# Editing a nanobody against a Bacteroidota sigma factor

The nanobody covered a largely helical surface, with both hydrophobic and charged side chains, on a sigma-70 family RNA polymerase sigma factor from Bacteroidota. All structures and outcomes described here were computed, and none was verified experimentally.

Target sequence: MNRNEYNLSVDKFSDDVFRFIYKTCHNKELAEDIIQDAYMVLWEHVGEITFEKAKAFLFTTSYHKMIDIFRREKRNKDIENINPEYYLSGTQSPDLQDILEFALNKLSPVQKTVILLRDYENYSYQEIADITHLSESQVKVYIFRARNSMKEFIRKPDLIV

Starting nanobody: AVQLQASGGGFVQPGGSLRLSCAASGFTISGYIMGWFRQAPGKEREFVSYIIVALDITYYEDSVKGRFTISRDNSKNTVYLQMNSLRAEDTATYYCAAVRLFDYSSGANGFDYWGQGTQVTVSS

Predicted structure:
């Protein structure tokens, strides 16, 4: 793509990519760094990538950078997680989206990614397969298991709307 | 542009049934929480039911449990509210509403998009 198409990709896709990264990592500064790096990589390949494929390229690049960071941090075991009592203190009762976000964060990174791409970003199974480097059959299984795990976790009779 | 088109309201006798429809455009309902609310004249808007479409999870306000059923047809991008055993206190304008799954909303009752409503009148 040319320079005008690259600039259009920034205007059109950066919010979608940022929301995806942020919902996965819950770290604004990290999400900003990842998207900035993804756009630098897109620019390095600007002559090879069409505008129609720019969004998928940005999601793919961001996903893999995120997974590499999570793998390093898990190995180091020094990541501070959000304290569960923080969500319960000072709030009269959690709303439905708080409960859903908490359930989402109990999923494995791969499960969380595929359910966000499918149910939040509305990608097709084949598009998700391309982004994650999984087969379409594997994507369907991950989505099925992720949804069931969320359903089991949020099976509480006292959800408040 | 996001639009929610509620329909299927009308006049019905006590004990009767109605089926409301909410056709969505500008988004795919599979990524949304779809809800029904109602408002009687002089009263505050009250929650009726929701469906978390991707998870197939439904929830009902206590006064409608066992009488109302929320459902969806993803191929028509539409949610429904089947209302059975209708009572006079069910008389209200019924609104469908939507919020994106995993998004916090500043909108009314935690929902960002609202339909114009459809009138349900239960009277002998």
């Amino acid at each position: 793509m040319n320079r005008n198409e690259y600039n259009l990709s920034v205007d059109k896709f950066s919010d979608d990519v940022f929301r995806f990264i942020y919902k996965t990592c819950h770290n604004k500064e990290l999400a900003e760094d990842i998207i900035q790096d993804a756009y630098m990589v897109l620019w390095e390949h600007v002559g090879e990538i069409t505008f129609e494929k720019a969004k998928a390229f940005l999601f793919t690049t961001s996903y893999h950078k995120m997974i590499d960071i999570f793998r390093r941090e898990k190995r180091n075991k020094d990541i501070e997680n959000i304290n569960p009592e923080y969500y319960l203190s000072g709030t009269q009762s959690p709303d439905l989206q708080d409960i859903l976000e908490f359930a989402l964060n109990k999923l494995s990174p791969v499960q969380k990614t595929v359910i966000l791409l499918r149910d939040y970003e509305n990608y097709s199974y084949q598009e998700i397969a391309d982004i994650t480097h999984l087969s379409e059959s594997q994507v369907k299984v991950y989505i099925f298991r992720a949804r069931n795990s969320m359903k089991e976790f949020i099976r509480k009779p006292d959800l408040i709307v | 542009a996001v639009q929610l088109q509620a329909s299927g309201g009308g006049f019905v006798q006590p004990g009767g049934s109605l089926r409301l429809s909410c056709a969505a455009s500008g988004f795919t309902i599979s990524g949304y929480i779809m809800g029904w609310f109602r408002q009687a004249p002089g009263k505050e808007r009250e929650f009726v039911s929701y469906i978390i479409v991707a998870l197939d999870i439904t929830y009902y306000e206590d006064s409608v449990k066992g009488r109302f059923t929320i459902s969806r047809d993803n191929s028509k991008n539409t949610v429904y509210l089947q209302m059975n055993s209708l009572r006079a206190e069910d008389t209200a304008t019924y609104y469908c509403a939507a919020v994106r799954l995993f998004d916090y909303s500043s909108g009314a009752n935690g929902f960002d998009y609202w339909g114009q409503g459809t009138q349900v009148t239960v009277s002998s």

Residues are numbered sequentially along each chain, not by an antibody scheme, and CDR1 to CDR3 are the binder's variable loops. Each mutant was made from and compared with the template, the best design up to that point.

## 1. D103E

Binder D103, in CDR3, lay against target Y120 and hydrogen-bonded to it, while its backbone bonded to target Q97. Lengthening it to glutamate was predicted to leave binding about the same, and the template was kept. E103 preserved these contacts and added a salt bridge to target R19, whose value may have been offset by the cost of ordering a more flexible side chain.

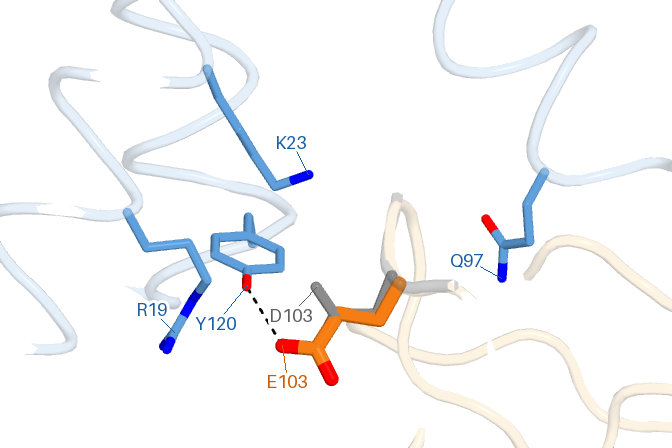
D103E with target R19, K23, Q97 and Y120, with the old side chain in gray, the new one in orange and target residues in blue. Only one of the repeated predictions is pictured each time, with dashes for its possible hydrogen bonds; a bond that most other predictions lack is treated as absent in the text.

## 2. I33Y, F102T, Y104R

Binder I33, in CDR1, touched target L96. In CDR3, F102 sat among target K23, L100, L104, L116, Y120 and M150, and Y104 rested against target Q97 and D98, hydrogen-bonding to the latter. The mutant underperformed by a wide margin in silico and was discarded.

It could not be placed reliably on the target, so its contacts were unknown. Small, polar threonine would probably fill the phenylalanine's mostly hydrophobic site poorly, but either of the other edits could also have been responsible.

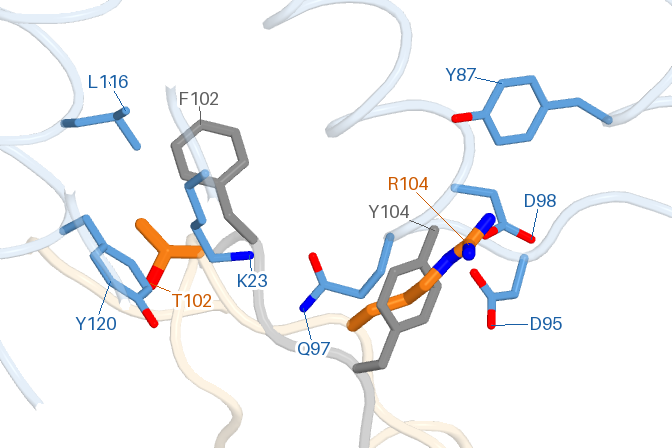
F102T and Y104R laid onto the template's pose, with target residues including K23, Q97, D98, L116 and Y120.

## 3. I33L

Binder I33, which touched target L96, was exchanged for its isomer leucine. This edit was predicted to weaken binding greatly, and isoleucine stayed. L33 still met target L96, and binder Y59 now did too, so the contacts did not explain the loss. Isoleucine's branch next to the backbone, absent from both leucine and tyrosine, may have mattered for local packing.

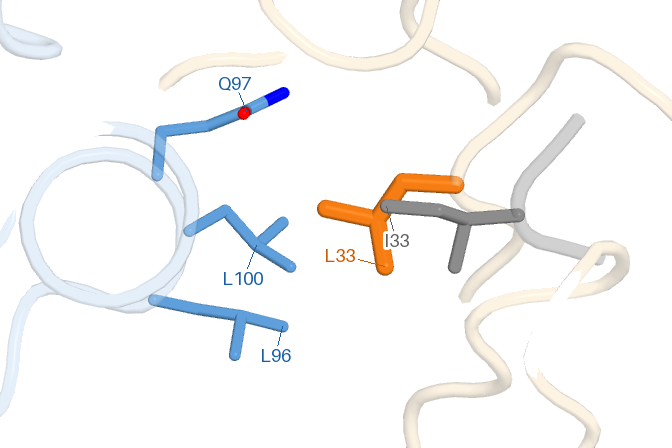
I33L with target L96, Q97 and L100.

## 4. G31T

Binder G31, in CDR1, only grazed target D119. With threonine in its place, the nanobody was predicted to bind better and became the template. T31 lay against target D119, Y120 and N122. A small side chain with both a methyl and a hydroxyl group probably suited this partly polar patch, filling space that glycine had left empty.

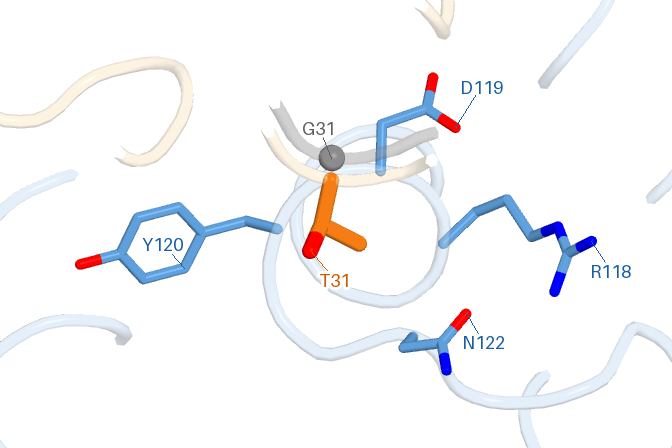
G31T with target R118, D119, Y120 and N122.

## 5. L55D, L101N, Y104I

Binder L55, in CDR2, rested on target R147 and M150. In CDR3, binder L101 touched target L100, and binder Y104 contacted target Q97 and D98. Together the edits were predicted to destabilize the complex severely, and none was retained.

No reliable binding arrangement emerged. Replacing leucines with charged or polar residues probably sacrificed hydrophobic contact, even with target R147 as a possible partner for the aspartate. That effect could not be separated from the loss of the tyrosine.

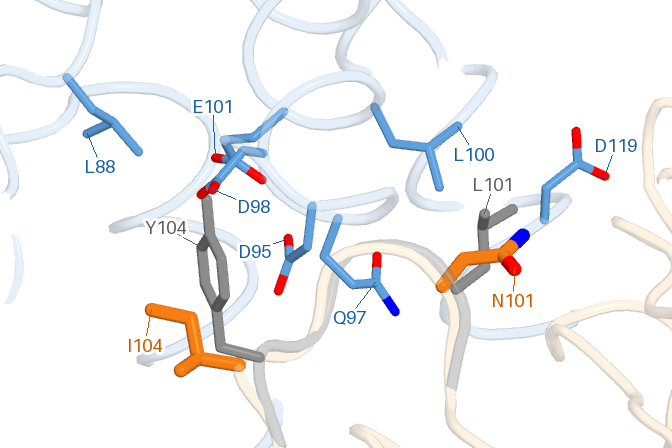
Y104I and L101N laid onto the template's pose, with target residues including Q97, D98, L100 and E101.

## 6. S30R, D103E, Y104S

Binder S30, in CDR1, made only marginal contact with target D119 and N122. In this template, binder D103 formed a salt bridge with target K23 besides its bonds to Q97 and Y120, and binder Y104 still engaged target Q97 and D98. The mutant outperformed the template in silico, and all three edits were carried forward.

R30 formed a salt bridge with target D119, lay along R118, and hydrogen-bonded to N122 and the R118 backbone. E103 kept the contacts with target Q97 and Y120 but lacked the K23 bridge, while S104 made no lasting contact. The arginine's reach and bonding plausibly outweighed these losses and the nearby positive charges of target R118 and R147, although its contribution was not isolated.

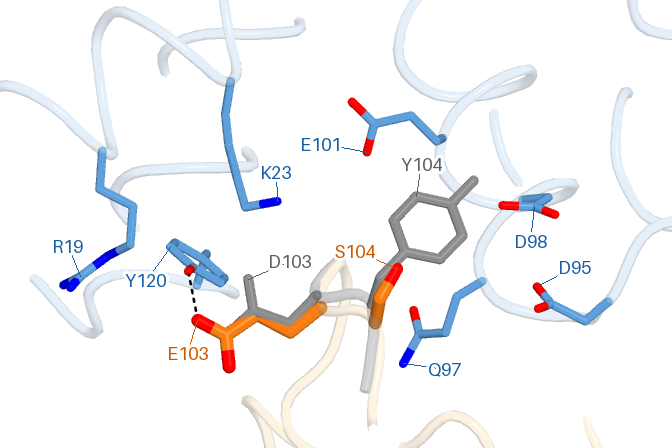
D103E and Y104S with target residues including R19, K23, Q97, D98 and Y120.

## 7. A108E

Binder A108, in CDR3, had no persistent contact with the target. Glutamate there made little difference to predicted binding and was not adopted. E108 also found no partner on the target, so its charge was probably accommodated by solvent.

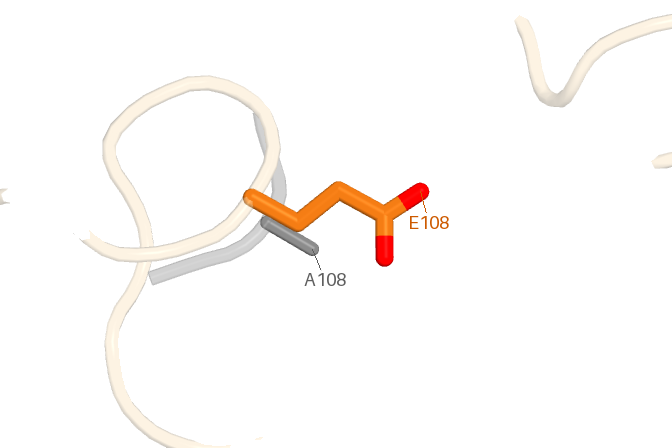
A108E, with no target residue close enough to be drawn.

## 8. D112A

Binder D112, near the end of CDR3, likewise lacked a steady partner on the target. The change to alanine was predicted to strengthen binding, and this mutant became the template.

A112 stayed off the interface, and binder E103 lost its close packing with target Y120 while keeping the hydrogen bond. The contacts therefore did not account for the gain. An indirect effect on loop shape or overall charge was possible.

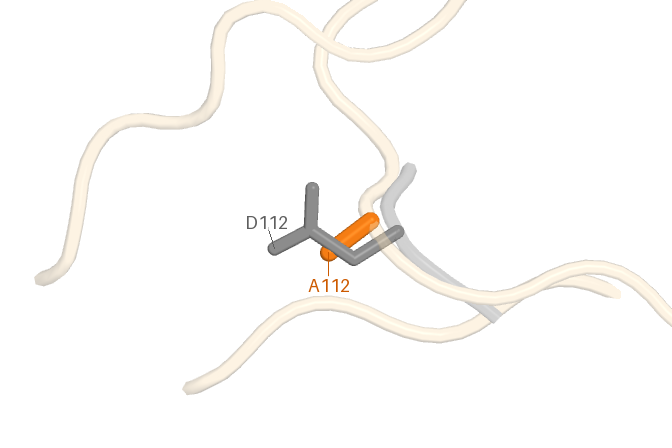
D112A, with no target residue near enough to appear.

## 9. N109F

Binder N109, another CDR3 residue without a lasting target contact, was changed to phenylalanine. The mutant performed on a par with the template in silico, so asparagine remained. F109 established no regular contact either, suggesting that the ring had no target surface to settle against.

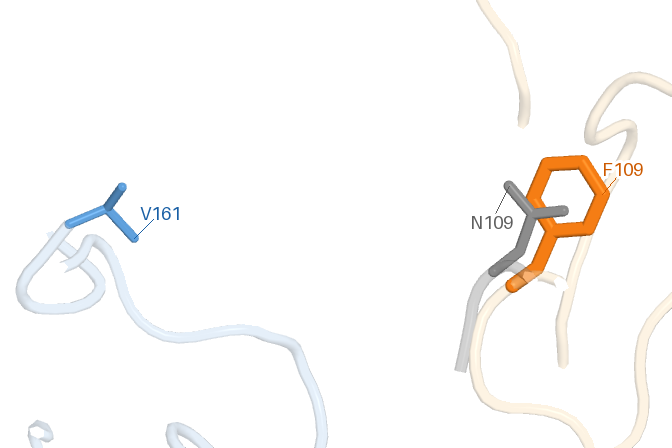
N109F with target V161.

## 10. R30S, E103D, S104Y

These edits restored the starting residues at three positions. In the template, binder R30 bonded to target R118, D119 and N122, binder E103 bonded to target Q97 and Y120, and binder S104 brushed target Q97 and D98. The reversion was predicted to impair binding and was rejected.

S30 only skimmed target N122. D103 kept the hydrogen bonds and sat closely against target Y120, but Y104 did not recover its earlier contacts. Elsewhere, binder T28 lost contact with target N122 and binder L55 with target K151, while binder L101 gained contact with target L100. Loss of the arginine's polar network was a likely cause, though the edits again moved as a group.

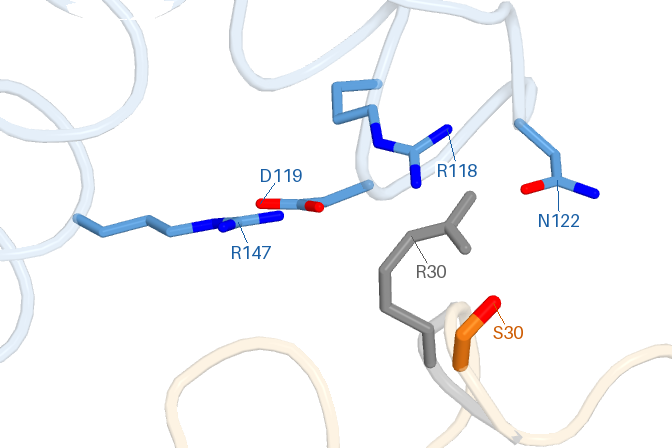
R30S with target R118, D119, N122 and R147.

## 11. R30S, S104Y, N109D

This mutant kept E103 but again replaced binder R30, bonded to target R118, D119 and N122, and binder S104, at the edge of target Q97 and D98. It also changed the noncontacting N109 to aspartate. It was predicted to bind worse, and the template stood.

Y104 now lay against target Q97, D98 and E101 and hydrogen-bonded to D98, whereas S30 hardly reached target D119 and N122. Binder T28 again lost target N122, and binder L101 again met target L100. A deficit that persisted with E103 present and the tyrosine engaged pointed further toward R30, without excluding a cost from S104Y or N109D.

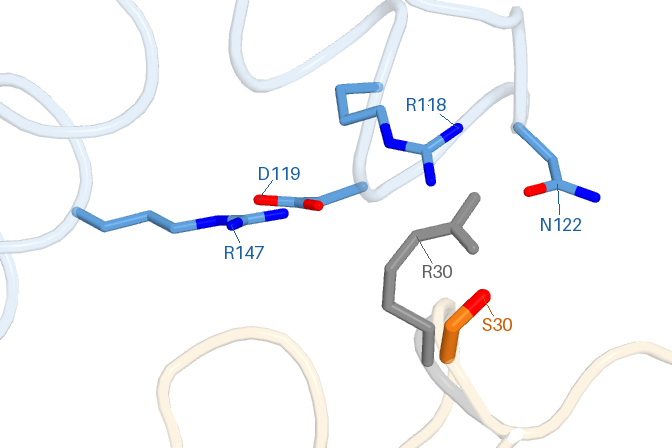
The R30S edit of this mutant, with target R118, D119, N122 and R147.

## 12. R100K

Binder R100, in CDR3, lay against target Y120 and hydrogen-bonded to that residue's backbone. Its own backbone bonded to target Q97, and its charge sat near the similarly positive target R19. With lysine, predicted binding was essentially unchanged, and arginine was kept.

K100 preserved the contacts with target Q97 and Y120 without the close approach to R19. Another long, positively charged hydrogen-bond donor could apparently do the same job.

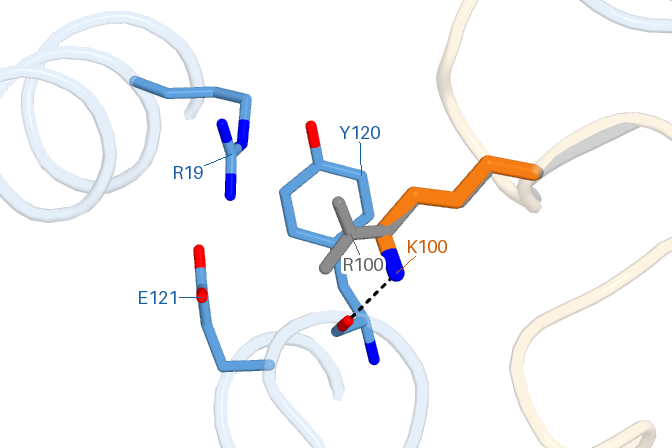
R100K with target R19, Y120 and E121.

## 13. Y50M

Binder Y50, in CDR2, touched target L96. Methionine was predicted neither to stabilize nor to destabilize the complex appreciably, leaving the template as it was. M50 still met target L96, and binder Y59 gained contact with that leucine as binder I33 lost it. Hydrophobic bulk seemed sufficient at position 50, with no evident need for the ring or its hydroxyl.

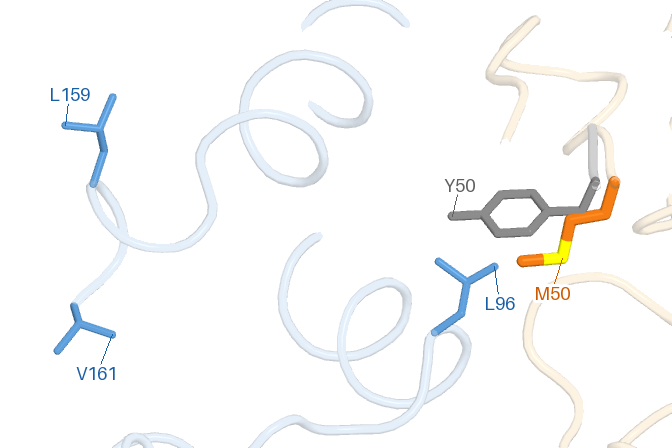
Y50M with target L96, L159 and V161.

## 14. R100L

Binder R100, which contacted target Y120 and Q97, was replaced with nonpolar leucine. The mutant underperformed in silico and was set aside.

The leucine still touched target Y120 and kept the backbone bond to Q97, but the hydrogen bond to the Y120 backbone was gone. Binder T28 and T31 lost contact with target N122 and Y120, respectively. New contacts from binder Y59 to target V161 and from binder L101 to target L100 did not compensate. Given the lysine result, the position probably needed a donor group or positive charge as well as a hydrocarbon stem.

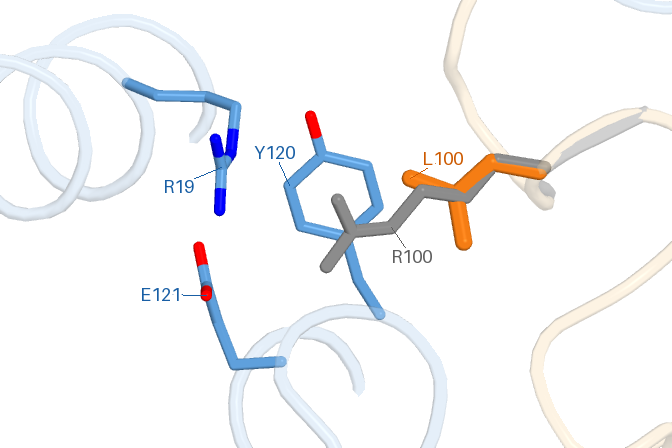
R100L with target R19, Y120 and E121.

## 15. R100N

The same arginine, lying along target Y120 and bonded to its backbone, was changed to the shorter, neutral asparagine. The edit was predicted to weaken binding and was not kept.

N100 retained only the backbone bond to target Q97. Binder T31 also lost target Y120, while binder L101 gained target L100. Asparagine can donate hydrogen bonds but was probably too short here. Both tolerated residues were long and positive, so reach and charge could not be told apart.

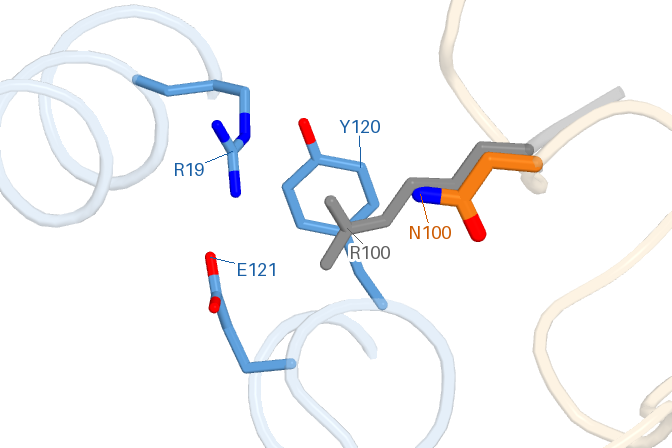
R100N with target R19, Y120 and E121.

## The final design and what the predictions favored

The best design was mutant 8, which carried S30R, G31T, D103E, Y104S and D112A. It had a confidently modelled interface and was predicted to bind far better than the starting nanobody.

Final sequence: AVQLQASGGGFVQPGGSLRLSCAASGFTIRTYIMGWFRQAPGKEREFVSYIIVALDITYYEDSVKGRFTISRDNSKNTVYLQMNSLRAEDTATYYCAAVRLFESSSGANGFAYWGQGTQVTVSS

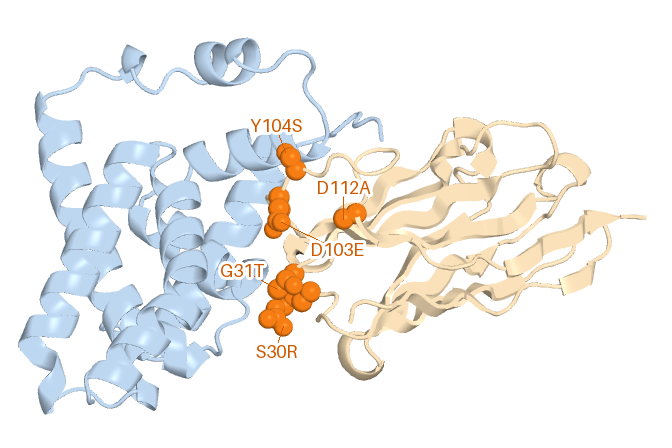
The whole final complex, with the target in pale blue, the binder in pale orange and side chains that differ from the start as orange spheres.

The predictions favored a hydrophobic center bordered by polar contacts. Binder F102 sat among target L100, L104, L116, Y120 and M150. Binder I33, Y50 and I52 covered target L96, with methionine an acceptable substitute at position 50, and binder L55 lay against target R147, M150 and K151.

Along target R118 to N122, the predictions favored threonine over glycine at binder position 31 and, judging from combined edits, arginine at 30. They also favored arginine or lysine at binder position 100, able to reach the backbone of target Y120. Either acidic residue served at binder position 103, and tyrosine at 104 was dispensable. Alanine was preferred to aspartate at 112 for no visible reason, while added charge at 108 or bulk at 109 brought no clear gain.

The predictions argued against leucine at binder position 33, and against leucine or asparagine at 100. They also suggested avoiding polar replacements for binder L55, L101 and F102, although that evidence came only from mutants with several edits.